Student: The target is a DUF1998 domain-containing protein from Thiolapillus sp., with this sequence: MLLGASLYTDIFELQLCEPETGNAISPFQAYSIAVVLRRALCRSIGIEQDEIGIHTEASRGPKGESARSIFLYDTASGGAGYVTQVAWQLPALLEEAAKLLECHCDKACQACLLTHDTQHHIELLDRRAAQSLLSANYLDALRLPNEVKICVLRTQTCLLPPIRGL

The starting minibinder is: MEDEDEYELEVLEEQIIEDPDKDRPFTAIERKVRIRPKDGPSKILNIKIILRLSSGDAPLRLIEQ

Predicted starting complex, target first:
Amino acid sequence: MLLGASLYTDIFELQLCEPETGNAISPFQAYSIAVVLRRALCRSIGIEQDEIGIHTEASRGPKGESARSIFLYDTASGGAGYVTQVAWQLPALLEEAAKLLECHCDKACQACLLTHDTQHHIELLDRRAAQSLLSANYLDALRLPNEVKICVLRTQTCLLPPIRGL
Amino acid sequence: MEDEDEYELEVLEEQIIEDPDKDRPFTAIERKVRIRPKDGPSKILNIKIILRLSSGDAPLRLIEQ
Repeated sequence: MLLGASLYTDIFELQLCEPETGNAISPFQAYSIAVVLRRALCRSIGIEQDEIGIHTEASRGPKGESARSIFLYDTASGGAGYVTQVAWQLPALLEEAAKLLECHCDKACQACLLTHDTQHHIELLDRRAAQSLLSANYLDALRLPNEVKICVLRTQTCLLPPIRGL
Repeated sequence: MEDEDEYELEVLEEQIIEDPDKDRPFTAIERKVRIRPKDGPSKILNIKIILRLSSGDAPLRLIEQ
């Protein structure tokens, strides 16, 4: 048994579904997408991958339906504001994630999904399963509108221009 | 279906759900989208995206074996 330490930090949660059924994505798809989504975020903002943690689990959607959640979290205690940037860039990050899944390997290798931490979860790594989900048609259909507002967690208000001088 | 530039995308249904009153507010977008290629049958895709930001409330497993 692990005696886990709790960390209070910034967390981004994402749920996606299989487009043909509307059902929750597989554990392999969720973890593999989490890995490349982290890699895309880190490349975008210029940080090391150990600044961002990954967790996936079975969950519930907003209507109580079965779902599977991808969590990205800042590894710094109290948060560093890194994963909050995912909300602003999600379409571009998913497009980059899809490119990062392009590889010649079967399920995972050091060029795509294998890193020092993901090697401990190698049974969840499946590049092809994640790639089949993130097709060009799927990404086009998944694009968020430019004016989508995402509520800021601390105030529980819709996302507004950054609060400066307040 | 081959992903070529010659297809049409039509949003058939879209619902945006926001819940600002929860401890962990979220935005959920649900869509049905029709993909109509130049050649071949159309296809309907079910899209669901749930986005949630949280500060310090979720349990995390930082110690692994």

Where do they meet?

Tutor: The binder's third strand pairs with a target strand around Ile11 to Gln15, and its side chains reach target helices bearing Thr84, Leu90 and Ala141. All structures and changes in binding here are computed, with no measurement to confirm them.

Student: With the start as our reference, what do the binder substitutions Ile47→Leu and Lys48→Phe do?

Tutor: They are predicted to impair binding. Leu47 keeps the contacts with target Tyr138, Ala141 and Leu142. Phe48 gains target Pro62 but gives up a salt bridge to Glu65. Either substitution could be responsible.

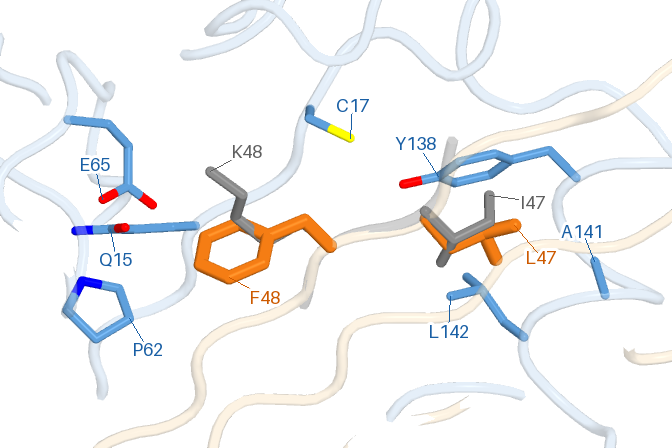
Ile47→Leu and Lys48→Phe near target Tyr138 and Glu65, with old side chains gray, new ones orange and target residues blue. The close-ups each come from a single predicted structure, whose polar contacts are dashed; a bond that most other predictions lack is treated as absent in the text.

Student: What about Glu30→Lys, Ile44→Arg and Leu45→Met?

Tutor: Predicted binding stays about level. Lys30 turns a salt bridge with target Lys63 into a like-charge pairing, Met45 adds target Tyr138, and position 44 remains peripheral. Loss and gain may cancel.

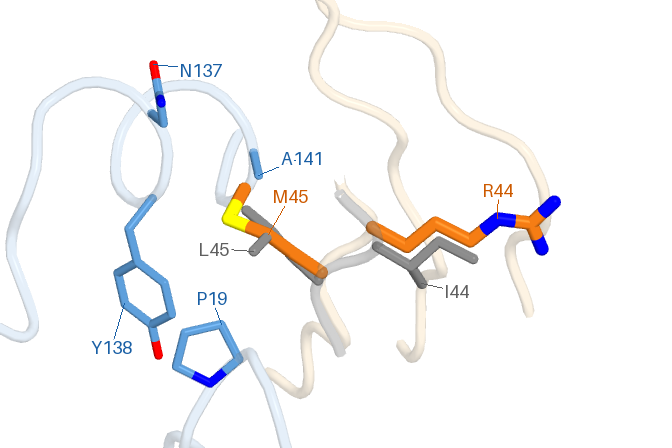
Leu45→Met and Ile44→Arg near target Pro19, Asn137 and Tyr138.

Student: And Leu53→Phe with Glu64→Gln?

Tutor: Little change is predicted. The pose shifts, and Phe53 keeps target Thr84 while trading Phe12 for Asp10. Position 64 had hardly any contact to lose.

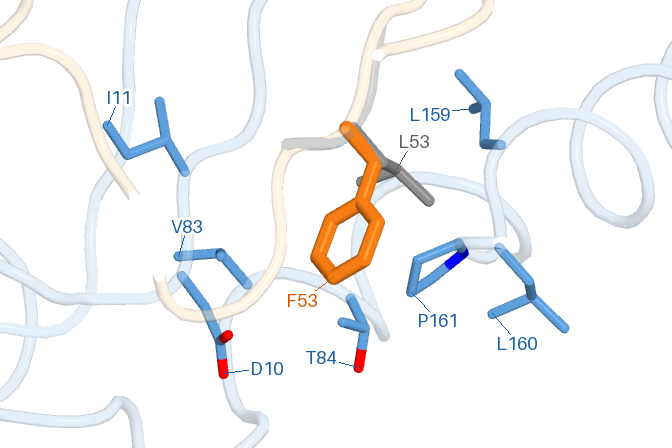
Leu53→Phe near target Asp10 and Thr84.

Student: How do Arg31→His, Ile35→Phe and Leu60→Ala fare?

Tutor: About like the reference, in predicted binding. In a shifted pose, His31 loses the hydrogen bonds to the backbone of target Ala141 and Arg143, Ala60 leaves target Tyr73, and Phe35 still rests on Asn137. The lost contacts seem dispensable here.

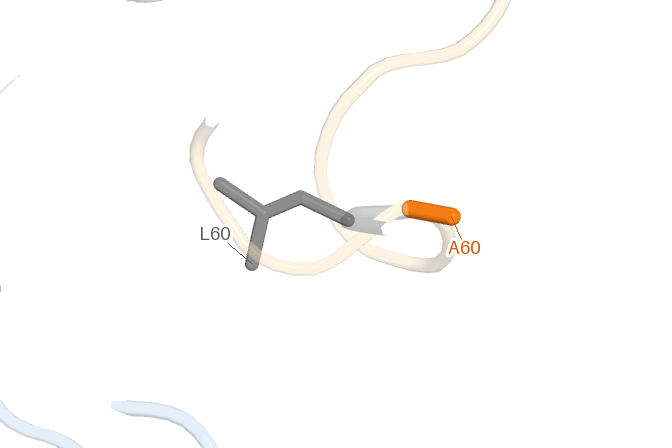
Leu60→Ala, with the old binder laid onto the new pose and no target residue close enough to draw.

Student: What about Arg31→Glu alone?

Tutor: That is predicted to impair binding. The backbone hydrogen bonds go, the pose moves, and Glu31 lies against target Pro145, near Glu147. Since histidine lost those bonds without evident cost, repulsion between the glutamates is the likelier cause.

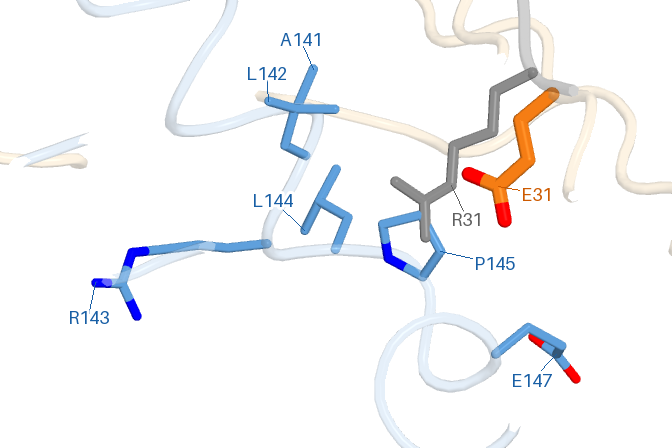
Arg31→Glu near target Ala141, Pro145 and Glu147.

Student: And Leu9→Ile, in the first strand?

Tutor: It leaves predicted binding much the same. The isomer keeps target Asp140 and loses Ala141, apparently a minor contact.

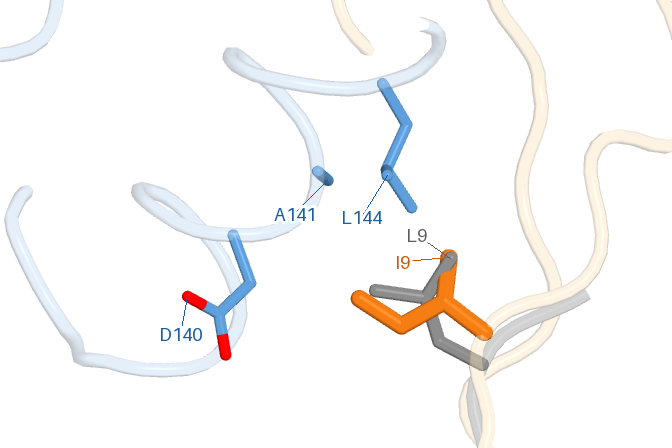
Leu9→Ile near target Asp140 and Ala141.

Student: What does Ala58→Val do?

Tutor: It is predicted to improve binding and becomes the reference. Alanine only grazed the target. With the pose shifted, valine packs against target Ile11 and Tyr73 and forms a backbone hydrogen bond with Leu7. Its branched side chain favors strands and probably secures this end of the pairing.

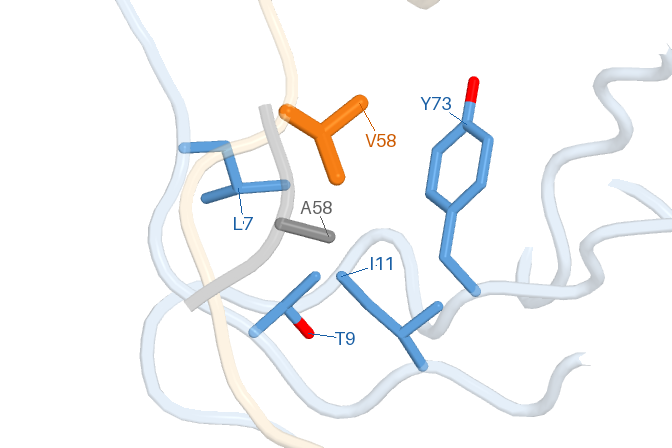
Ala58→Val near target Leu7, Ile11 and Tyr73, with the old binder laid onto the new pose.

Student: What happens with Pro37→Tyr, Asn46→Lys and Ser55→Lys?

Tutor: Together they are predicted to improve binding, so all enter the reference. Tyr37 hydrogen-bonds to target Asn137, where proline made no lasting contact. Lys46 keeps the backbone pairing with target Pro19 and touches Gly22. Lys55 replaces serine's hydrogen bond to target Asp10 with a salt bridge, lies along Tyr8 and Thr9, and reaches the Gly78 backbone. This trial cannot divide the credit.

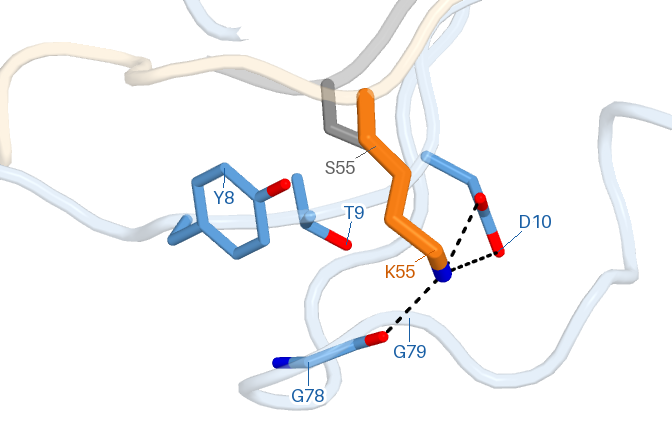
Ser55→Lys near target Tyr8, Asp10 and Gly78.

Student: And Lys22→Glu, Lys48→Ile and Arg52→Glu?

Tutor: These are predicted to impair binding greatly. Position 22 is off the interface. Ile48 loses the salt bridge to target Glu65 and a backbone bond to Cys17. Glu52 puts a negative charge beside target Glu13, formerly arginine's salt-bridge partner. That repulsion is a plausible cause, though it is not isolated.

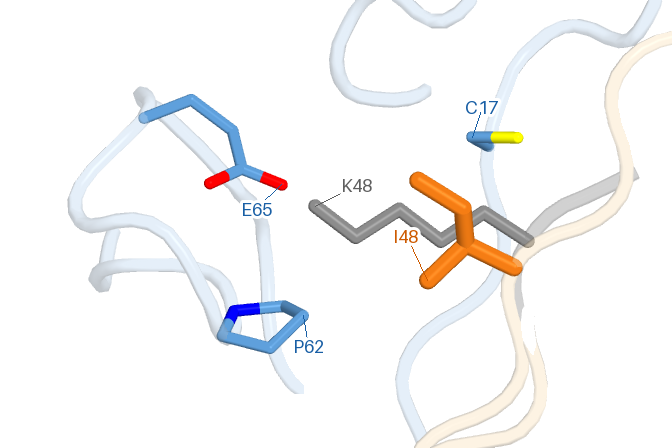
Lys48→Ile near target Cys17, Pro62 and Glu65.

Student: What about Lys48→Ser by itself?

Tutor: Binding is predicted to hold steady. Serine still touches target Cys17 but loses the same salt bridge and backbone bond. Those losses alone therefore seem unlikely to explain the earlier setbacks, which strengthens the suspicion of Glu52.

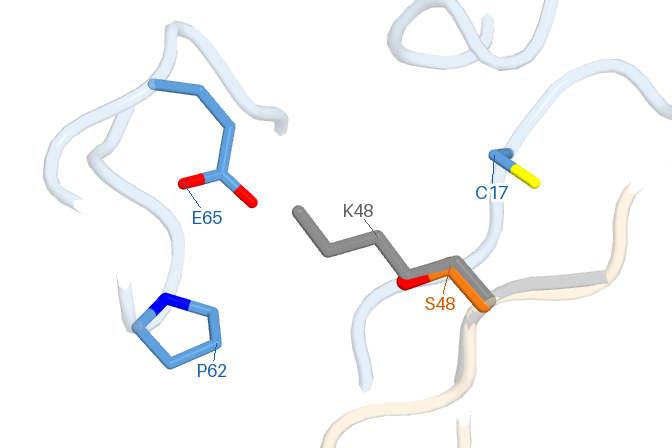
Lys48→Ser near target Cys17 and Glu65.

Student: How about Asp57→Tyr, Leu60→Phe and Ile63→Leu?

Tutor: No clear change is predicted. Tyr57 swaps a hydrogen bond to target Ser6 for packing on Tyr8. Phe60 moves from target Ala5 and Ser6 to His55, Phe71 and Tyr73, while Leu63 lets go of Leu7 and Tyr73. The tail seems to have comparable alternative arrangements.

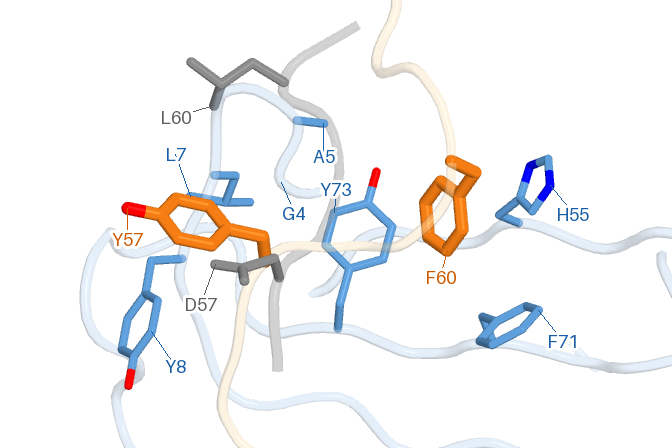
Asp57→Tyr and Leu60→Phe near target Tyr8, His55, Phe71 and Tyr73.

Student: And Val33→Ile, Ile50→Val and Leu60→Phe?

Tutor: The prediction is essentially unchanged, though the pose shifts. Ile33 retains target Ala141, and Val50 retains Gln15 and Pro62. Phe60 now only brushes target Ala5, so its aromatic contacts look unreliable.

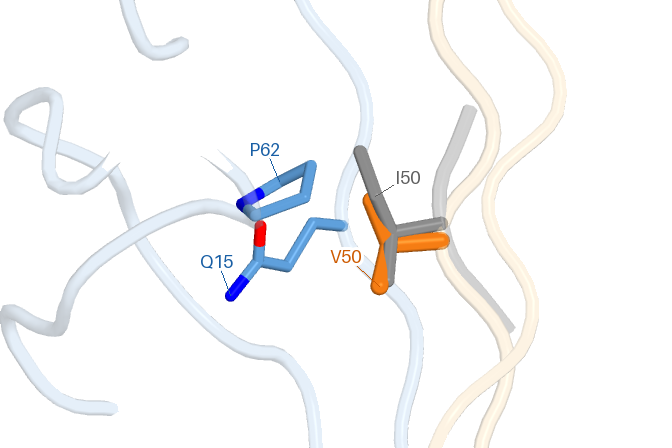
Ile50→Val near target Gln15 and Pro62.

Student: What of Arg24→His with Lys46→Asn?

Tutor: Predicted binding hardly moves. His24 drops a salt bridge to target Glu13, and the restored Asn46 keeps the backbone pairing with Pro19. This hints that Lys46 contributed little to the earlier gain.

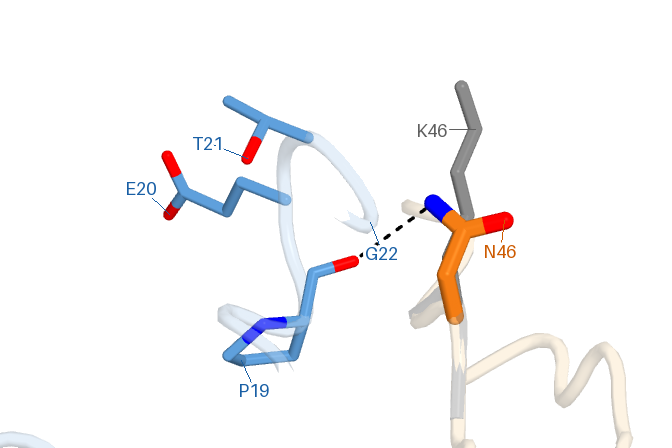
Lys46→Asn near target Pro19 and Gly22.

Student: What do Gln15→Glu and Ile50→Leu do?

Tutor: The pair is predicted to improve binding and is carried into the reference. Binder position 15, previously out of contact, forms a salt bridge with target Lys63. Leu50 keeps target Gln15 and Pro62 and adds Glu13. Binder Ile17 and Ala28 also settle against that Pro62, while Arg24 and Lys48 lose their salt bridges. Either substitution, or both, may drive the gain.

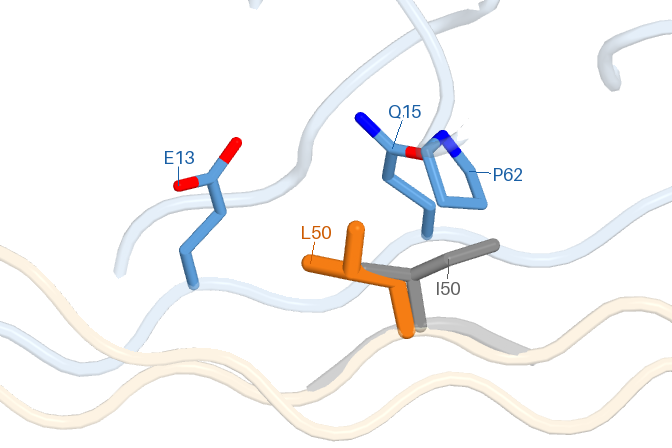
Ile50→Leu near target Glu13, Gln15 and Pro62.

Student: And Ser54→Met?

Tutor: It makes no real predicted difference. Methionine keeps the backbone bond to target Ile11 and adds side-chain packing there, without apparent benefit.

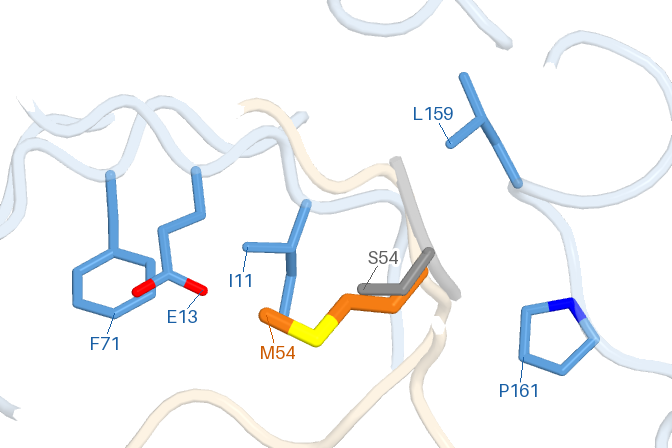
Ser54→Met near target Ile11 and Phe71.

Student: What about Glu18→Ile?

Tutor: Predicted binding is similar. Isoleucine packs on target Cys151, which glutamate only skimmed, but binder Ile17 loses target Lys63, perhaps offsetting that.

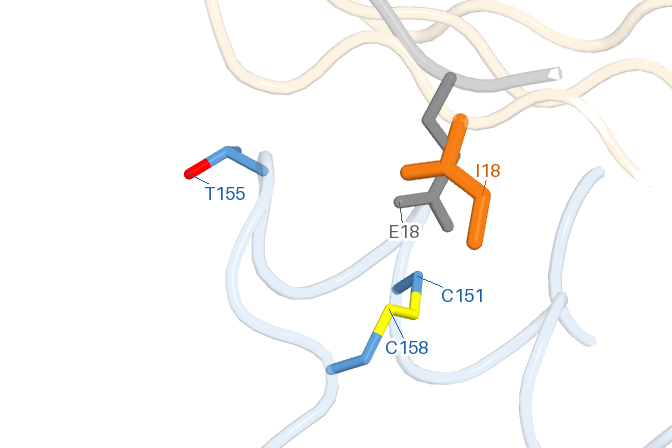
Glu18→Ile near target Cys151 and Thr155.

Student: How do Thr27→Ile, Ser54→Met and Gly56→Ala fare?

Tutor: They are predicted to be roughly neutral. Ile27 loses target Cys151, Met54 adds packing on Ile11 and Phe71, and Ala56 preserves glycine's backbone bond to Thr9. The strand pairing seems to tolerate these larger side chains.

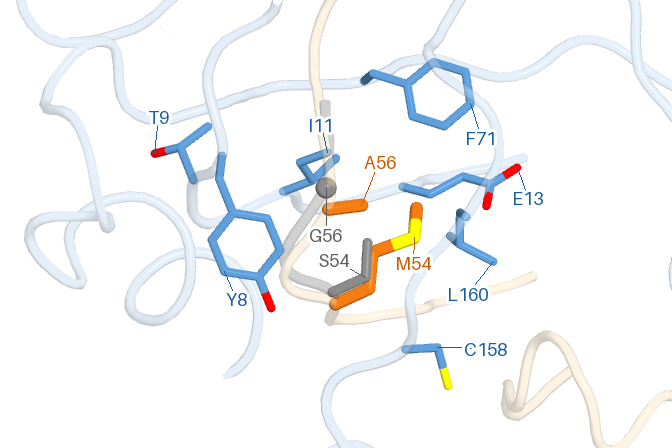
Ser54→Met and Gly56→Ala near target Thr9, Ile11 and Phe71.

Student: And Thr27→Ile with Lys46→Tyr?

Tutor: No shift in binding is expected. Ile27 loosens from target Cys151. Tyr46 loses target Thr21 and Gly22 but keeps the backbone bond to Pro19, which may be what matters there.

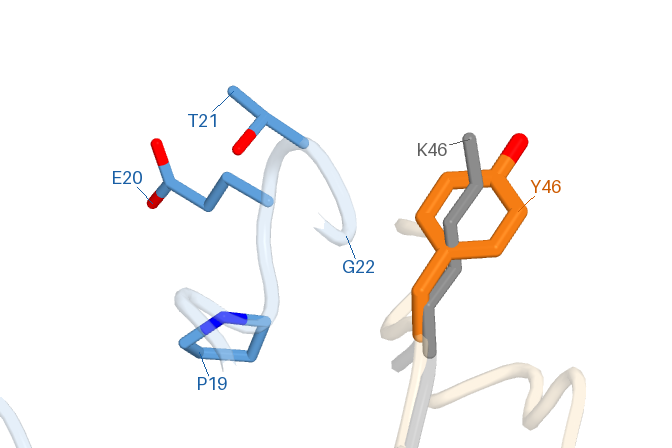
Lys46→Tyr near target Pro19, Thr21 and Gly22.

Student: Which design is best overall?

Tutor: The one carrying Gln15→Glu, Pro37→Tyr, Asn46→Lys, Ile50→Leu, Ser55→Lys and Ala58→Val. It is predicted to bind far better than the start, with a confidently modelled interface: MEDEDEYELEVLEEEIIEDPDKDRPFTAIERKVRIRYKDGPSKILKIKILLRLSKGDVPLRLIEQ

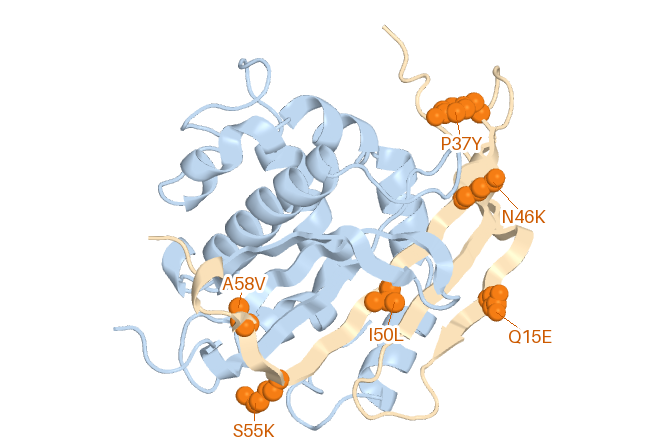
The final complex, with the target pale blue, the binder pale orange and side chains that differ from the start as orange spheres.

Student: So what does this target want from a binder?

Tutor: The predictions favor a long strand pairing, from binder position 46 to 60, supported by hydrophobic side chains. Binder Ile47, Ile49, Leu51 and Leu53 cover target residues including Leu142, Leu14, Leu90 and Phe12, though that core is only lightly tested. The clearest single gain is a branched hydrophobic residue, valine, at 58, against target Ile11 and Tyr73.

They also favor matched charges: binder Arg52 by target Glu13, Lys55 by Asp10, and Glu15 by Lys63. The latter two arrived in groups, as did Tyr37 and Leu50, so their individual worth is uncertain. Binder positions 46, 54 and 60 look permissive, and extra packing alone often brings nothing. The predictions argue against glutamate at 31 and probably at 52, where it faces target glutamates, and suggest caution with bulky hydrophobic residues at 48.